A tryptophan in a loop is the most distinctive residue of this site on the target, a YdhG-like domain-containing protein from a Maricaulis species. The binder is a 67-residue helical minibinder. All structures and effects here are computed, so each verdict reflects a modelled interface and not an experiment.

Target sequence: MGHMDRKAQDYFDGLADTPRPIAFRLRDAVLATGLVTEAFKWGHPVYQAAGLVCLIKAASRHVTLGFWQGGSLTGLDPRLTPSGRAHMATMMLASPESIDPENIARLVKAAVNLDREQVSS

Starting binder: MSEAERARRRERRRLRREMDRDLFAMRVEQEAAKRGGPENLTPATLARLRREVRAEVEAILRIAFPR

A model of the two together, with the target as the first chain:
């Protein structure tokens, strides 16, 4: 129970040494909120509440945390970079030390609140 | 290039097309609903909406499937 999609777990387990600790630290912080469900879509771990909240994308030397409603969250963290017209904003993380789990949780909670407003309207 | 590399590229293209289709349909539906539903839009307004969503989805795809 609470176990997520096996494909999402396989994704994290298959990561190279550099992005792996970054990705797991992000995953743990996101899941620790208890507000989202992990799924695996389009080749990536995706986190959902009523709708899409965020995704994790690992690259060879960094990990991207993207928020679908992140354009409304940029005031909470200067590292969130808007993606033009997508309203998605992303944060690029190159070390585990750059991740403050309490900050990630704060962003996820805010994103879930935005998701509830969008889906309800 | 190797068969394994070709298979990975085919899978990546397939996943990109799936994301494109899923997000485009979802986003158009959401934006139309904010405006009272697609039946309440003129053809010109709907066409403009679809063009804007097209650009939005392309930006997302570049994040998920960068070059």
């Amino acid at each position: 129970m609470g176990h997520m999609d096996r494909k999402a777990q396989d994704y994290f387990d298959g990561l190279a040494d550099t992005p792996r600790p970054i990705a797991f630290r992000l995953r743990d912080a996101v899941l620790a909120t208890g507000l989202v469900t992990e799924a695996f879509k389009w080749g990536h771990p995706v986190y959902q509440a009523a709708g899409l909240v965020c995704l994790i994308k690992a690259a060879s030397r960094h990990v991207t945390l993207g928020f679908w409603q992140g354009g409304s969250l940029t005031g909470l963290d200067p590292r969130l970079t808007p993606s033009g017209r997508a309203h998605m904003a992303t944060m690029m993380l190159a070390s585990p030390e750059s991740i403050d789990p309490e900050n990630i949780a704060r962003l996820v909670k805010a994103a879930v609140n935005l998701d509830r407003e969008q889906v309800s309207s | 290039m190797s068969e394994a590399e070709r298979a990975r590229r085919r899978e990546r293209r397939r996943l990109r097309r799936e994301m494109d289709r899923d997000l485009f349909a979802m986003r158009v539906e959401q934006e139309a609903a904010k405006r009272g539903g697609p039946e309440n839009l003129t053809p010109a307004t709907l066409a403009r909406l679809r063009r804007e969503v097209r650009a939005e989805v392309e930006a997302i795809l570049r994040i998920a499937f960068p070059r």

That tryptophan is W42. The binder's first helix surrounds it with L15, E18, M19, D22 and L23, and D22 also hydrogen-bonds to it. The second helix lies against the target's H44, R85, A86, M88 and T90. Each round mutates the template, meaning the best design so far, and is judged against it.

## Round 1: M19G and I63V

M19G with I63V is predicted to bind far worse. In the template, M19 rests against the target's W42 and I63 against its M88 and T90. The variant cannot be placed reliably, so its contacts are unknown. Both mutations remove hydrophobic surface, and glycine can also destabilize a helix, so either could be responsible. The template stays.

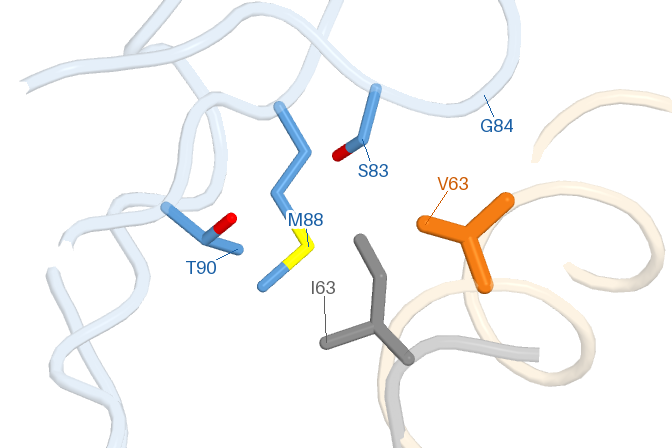
I63V near the target's S83, G84, M88 and T90, with the old side chain gray, the new one orange and target residues blue. Here and below, any dashes link polar atoms that lie close in one sampled model; some don't hold up in repeat predictions, and the text doesn't count them.

## Round 2: A59V

A59V is predicted to be beneficial. Alanine, on the second helix, only grazes the target's loop residues S83 and A86, whereas valine sits firmly against both. The extra methyl groups probably close a small gap. V59 joins the template.

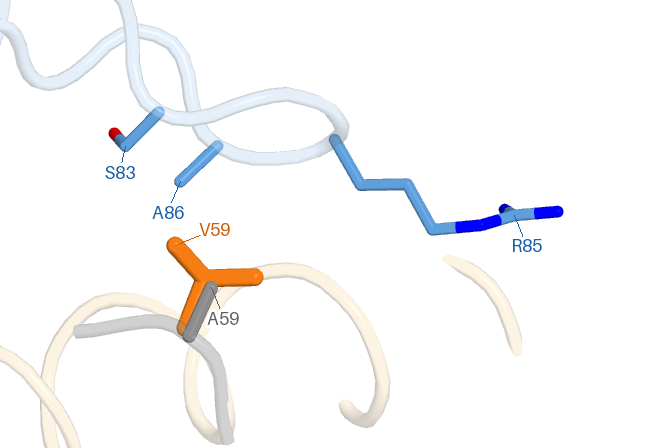
A59V beside the target's S83, R85 and A86.

## Round 3: L23E

L23E is predicted to be strongly deleterious. Leucine lies against the target's W42, and with glutamate there the model finds no dependable binding mode. A carboxylate is probably a poor substitute for a hydrocarbon beside that ring. L23 is kept.

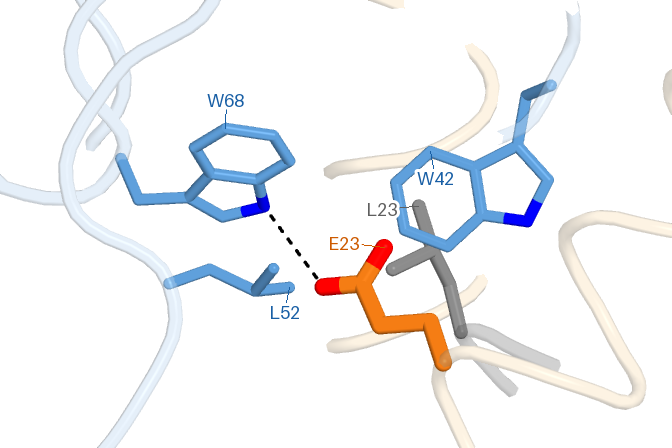
L23E with the target's W42, L52 and W68.

## Round 4: L23F

With L23F, predicted binding is much worse. Leucine's contact with the target's W42 again gives way to an uncertain placement. Phenylalanine is hydrophobic too, so the position seems to care about size or shape as well. The template is unchanged.

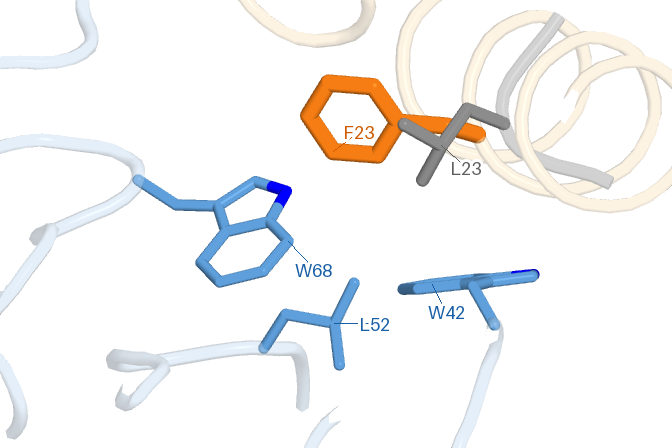
L23F among the target's W42, L52 and W68.

## Round 5: Q30R and A64F

Together, Q30R and A64F are predicted to bind better. On the first helix, Q30 only brushes the target's Q118, while R30 forms a salt bridge with its D115, hydrogen-bonds to that residue's backbone and leans on V119. On the second helix, A64 has a backbone hydrogen bond to the target's H44. F64 instead lies across H44, L55 and K57, with a backbone hydrogen bond to K57.

The binder also shifts. Its E56 gains a hydrogen bond to the target's W68, and its V59 and I60 reach M88 and L55 respectively. E56 and V59 leave the target's A86, and I63 leaves M88. Charge pairing and added nonpolar contact are both plausible gains, but the credit cannot be divided. Both mutations are carried forward.

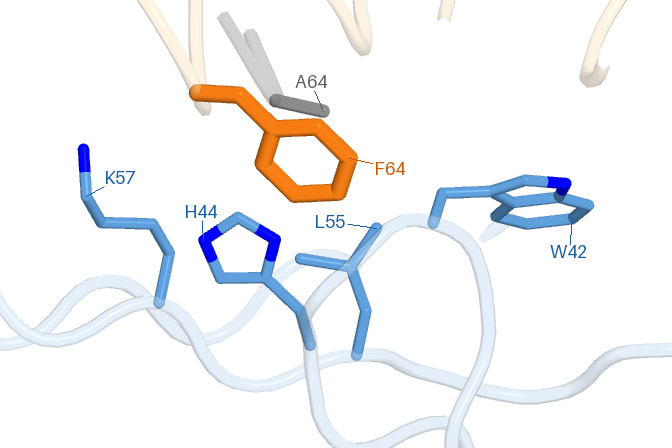
A64F next to the target's W42, H44, L55 and K57.

## Round 6: L23E and I63H

L23E plus I63H is predicted to be highly deleterious. E23 still touches the target's W42, as leucine does. I63 sits against the target's L55, K57, T64 and T90, but H63 lies by S83 and M88, hydrogen-bonding to the S83 backbone. The whole binder moves, and its D22 loses packing against W42. L23E already fares badly alone, so the cost of the histidine is unclear. Neither is kept.

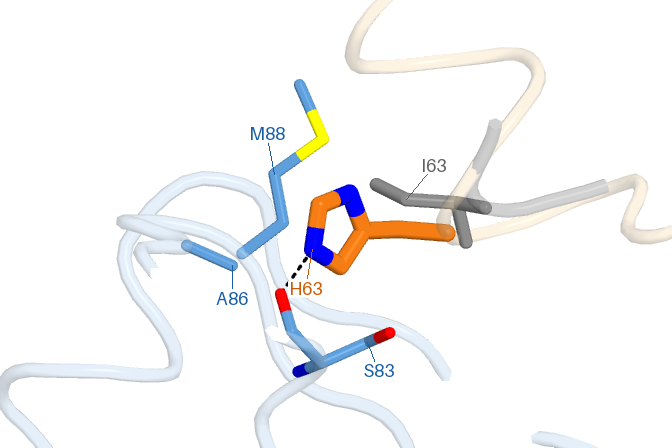
I63H with the target's S83, A86 and M88, the old binder overlaid on the new pose.

## Round 7: E18K and R62K

The predicted effect of E18K and R62K is neutral. K18 touches the target's W42 just as E18 does, and neither residue at binder position 62 holds a lasting contact. Tolerance of a charge reversal suggests that position 18 meets the ring through the hydrocarbon part of its side chain. The template stands.

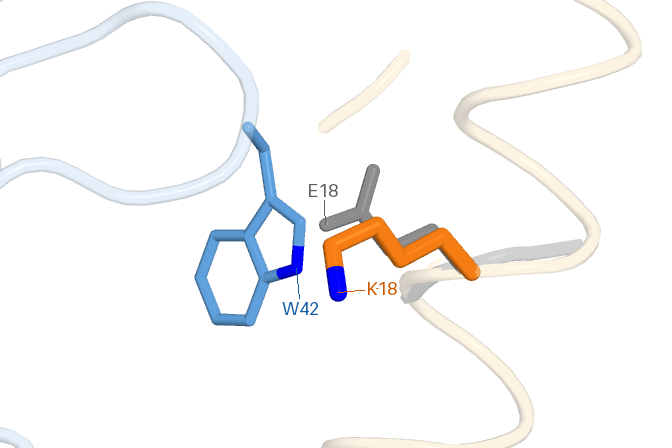
E18K beside the target's W42.

## Round 8: E56V and F64K

The E56V and F64K variant is predicted to bind much worse. V56 touches the target's W68 and M88 but cannot make glutamate's hydrogen bond to W68. K64 stays by the target's H44 and K57 and hydrogen-bonds to the W42 backbone, while losing the L55 contact and the backbone bond to K57. The lost bond at position 56 and a positive charge next to K57 are both plausible causes. Both mutations are dropped.

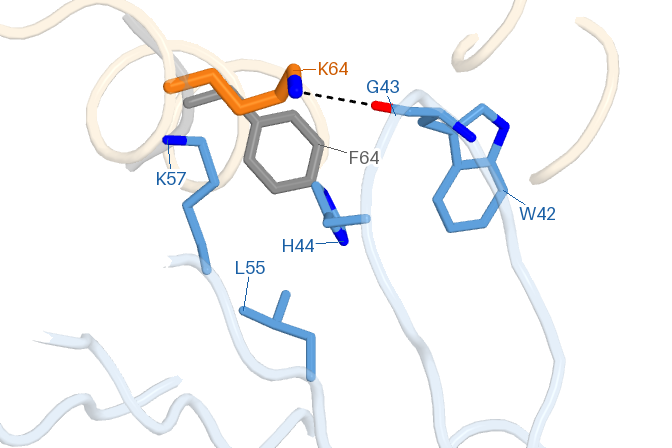
F64K near the target's W42, G43, H44, L55 and K57.

## Round 9: F64H

F64H is predicted to be neutral. Histidine keeps contact with the target's H44 and K57 and adds hydrogen bonds to H44 and the W42 backbone. It gives up L55 and the backbone bond to K57, and the binder's I63 leaves T90. The new polar contacts may roughly offset those losses. F64 remains.

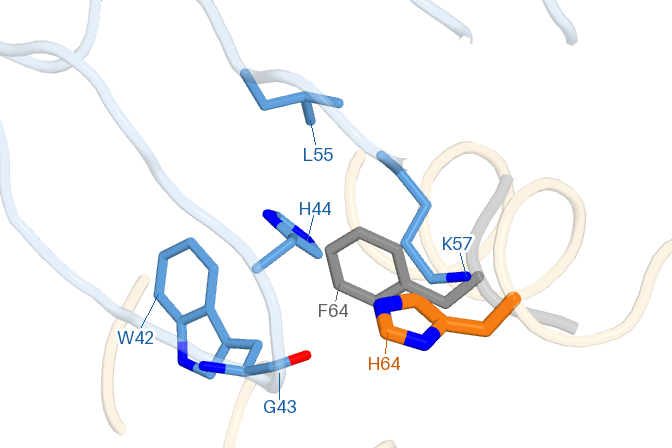
F64H with the target's W42, G43, H44, L55 and K57.

## Round 10: M19E and R30F

Combining M19E and R30F is predicted to be severely deleterious. No trustworthy complex emerges to compare with the template, where M19 touches the target's W42 and R30 pairs with its D115. Glutamate would bring charge to the tryptophan, and phenylalanine cannot form a salt bridge. Either might explain the drop, and the template is retained.

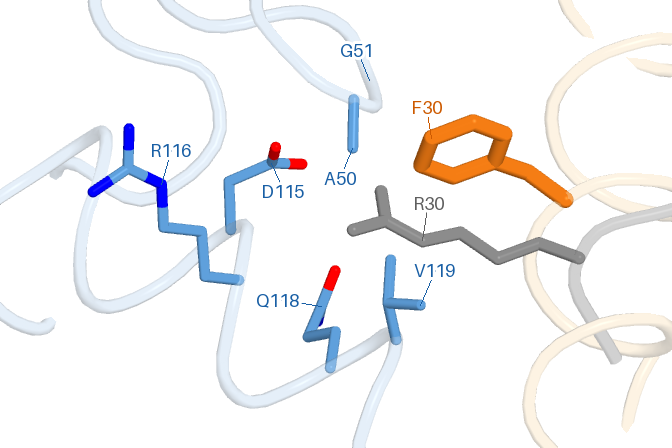
R30F near the target's A50, G51, D115, R116, Q118 and V119, the variant overlaid on the earlier design's pose.

## Round 11: D22N and L23F

D22N with L23F is predicted to bind worse. N22 loses aspartate's hydrogen bond to the target's W42 and hardly reaches the ring. F23 extends beyond W42 to the target's L52 and W68, and the binder's R30 gains a hydrogen bond to Q118. However, the bonds from the binder's E56 to W68 and from its F64 backbone to K57 disappear. The larger ring may be nudging the second helix out of place. Neither mutation is adopted.

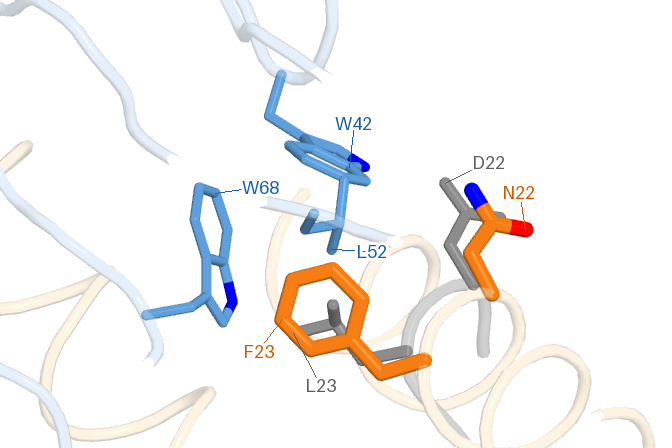
L23F and D22N with the target's W42, L52 and W68.

## Round 12: V59A and F64L

V59A and F64L come out neutral in the prediction. A59 keeps the target's M88 but loses S83. L64 keeps the target's H44 and K57 but loses L55 and the backbone bond to K57. The binder's I60 and I63 also shed contacts. This thinner interface does not explain the unchanged result, though it suggests some latitude at both positions. The template keeps V59 and F64.

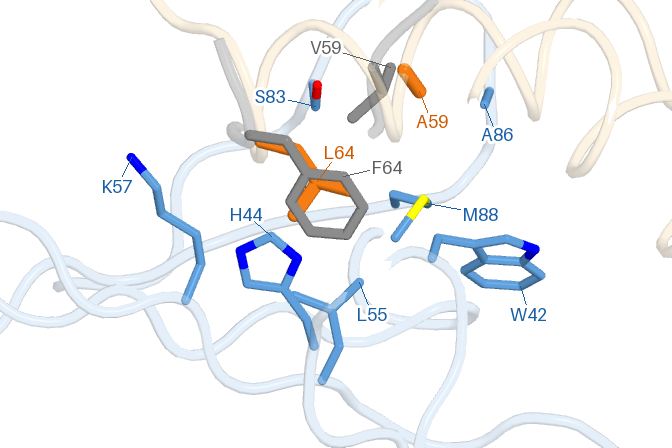
F64L and V59A with the target's W42, H44, L55, K57, S83, A86 and M88.

## Round 13: M26L

M26L makes no appreciable difference to predicted binding. Both side chains rest on the target's L52 from the first helix, so a medium-sized hydrophobic residue seems sufficient. M26 stays.

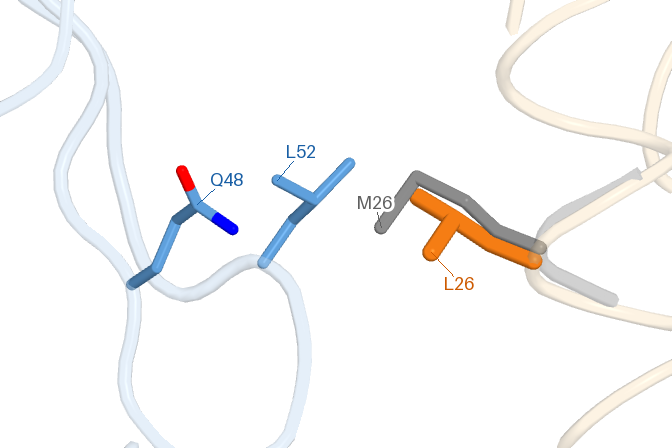
M26L beside the target's Q48 and L52.

## Round 14: M19L and A25R

The pair M19L and A25R is predicted to be beneficial. L19 takes over methionine's contact with the target's W42, while the binder's E18 slips away from the ring. Position 25, also on the first helix, has no persistent target contact as either alanine or arginine. Leucine may fit the ring better, or arginine may help indirectly, but the contacts do not settle it. Both enter the template.

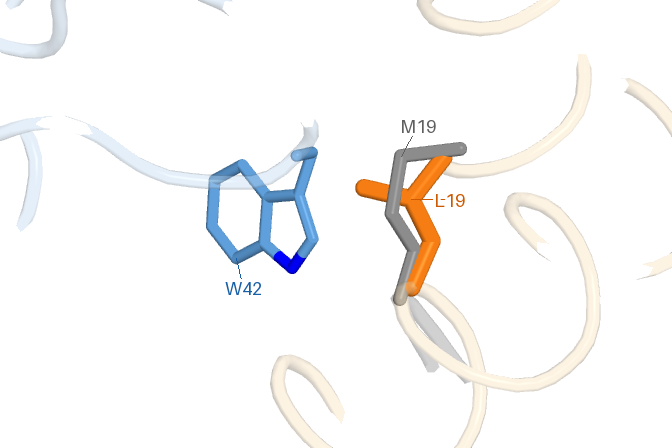
M19L next to the target's W42.

## Round 15: L19W and F64L

Predicted binding is far worse with L19W and F64L. W19 still touches the target's W42. L64 again holds the target's H44 and K57 without L55, and both it and the binder's I63 lose their backbone bonds to K57. F64L is tolerated in round 12, which points toward the bulky tryptophan, although the template and accompanying mutation differ there. The variant is set aside.

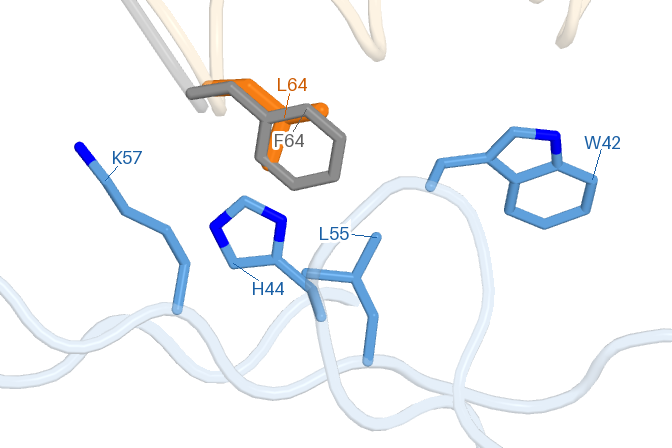
F64L near the target's W42, H44, L55 and K57.

## Round 16: D22V and I60M

D22V together with I60M is predicted to be deleterious. Valine cannot make aspartate's hydrogen bond and only skims the target's W42. On the second helix, M60 keeps isoleucine's contacts with the target's W68 and M88 and also reaches W42, but the binder's F64 loses its backbone bond to K57. As in round 11, losing D22 accompanies a decline, though it is never changed alone. The template stays.

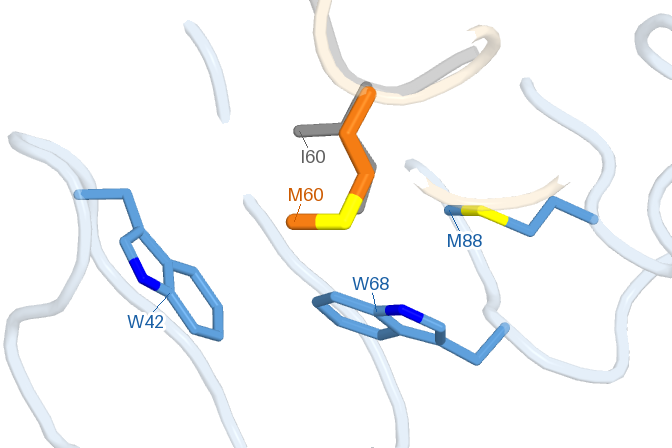
I60M among the target's W42, W68 and M88.

## Round 17: I63F

I63F is predicted to bind much worse. Phenylalanine keeps isoleucine's contacts with the target's K57, T64 and T90 and adds L55, but the backbone hydrogen bond to K57 is lost. The ring probably keeps the end of the helix from seating properly against these strands. I63 is retained.

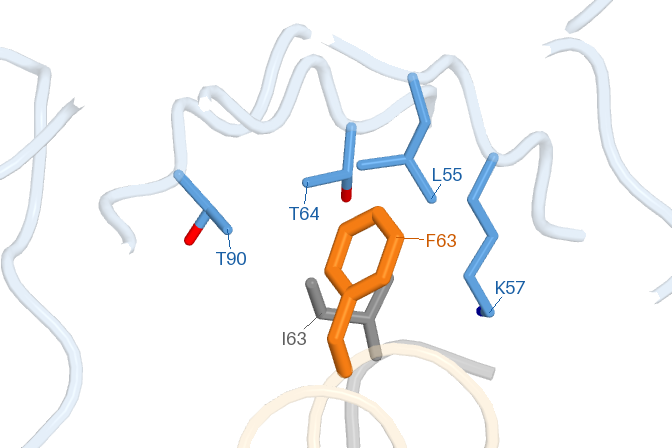
I63F with the target's L55, K57, T64 and T90.

## Round 18: E18M and E56D

E18M with E56D is predicted to be deleterious. M18 restores close contact with the target's W42. The shorter D56 still touches the target's M88, but hydrogen-bonds to the H87 and M88 backbone instead of W68. The binder's R62 gains a bond to S83, while its V59 leaves S83 and its F64 loses the backbone bond to K57. Glutamate's reach may help position the second helix, though the two mutations are not separated. Neither is kept.

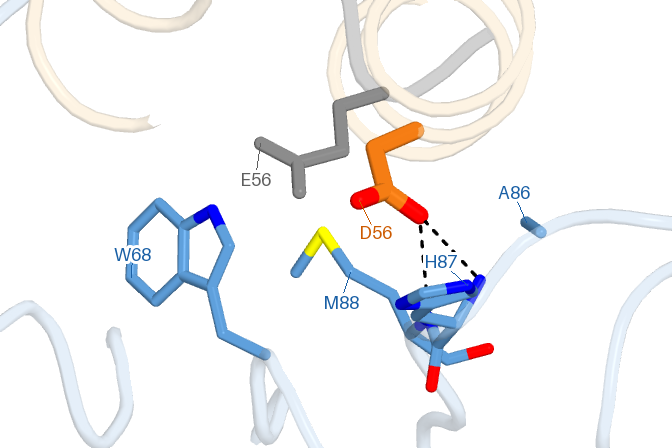
E56D near the target's W68, A86, H87 and M88.

## What the target wants

The best design is the round 14 template, carrying M19L, A25R, Q30R, A59V and A64F. It is predicted to bind far better than the start, with a confidently modelled interface.

Final binder: MSEAERARRRERRRLRRELDRDLFRMRVEREAAKRGGPENLTPATLARLRREVRAEVEVILRIFFPR

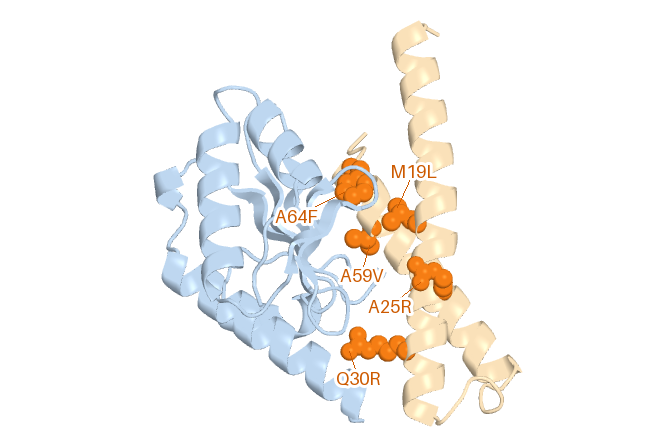
The whole final complex, with the target pale blue, the binder pale orange and side chains that differ from the start as orange spheres.

Around the target's W42, the predictions favor medium-sized aliphatic side chains at binder positions 15, 19 and 23, plus D22 as a hydrogen-bond partner. Position 23 has the most direct evidence, since glutamate and phenylalanine each fare badly alone. Glycine, glutamate and tryptophan at 19 also look unfavorable, though only in pairs. Further along the helix, methionine or leucine at 26 suits the target's L52, and R30 complements its D115.

On the second helix, the predictions favor E56 reaching the target's W68, a small hydrophobic residue at 59, and isoleucine at 60 and 63. Position 64 accepts phenylalanine or histidine against the target's H44 and K57, while leucine gives mixed results.

The models argue against charge at 23, aromatic bulk at 23 or 63, and probably the loss of the hydrogen bonds from D22 and E56. Added contact alone does not make a design better here: the larger side chains at 23 and 63 touch more of the target, yet those designs lose hydrogen bonds and are predicted to bind worse.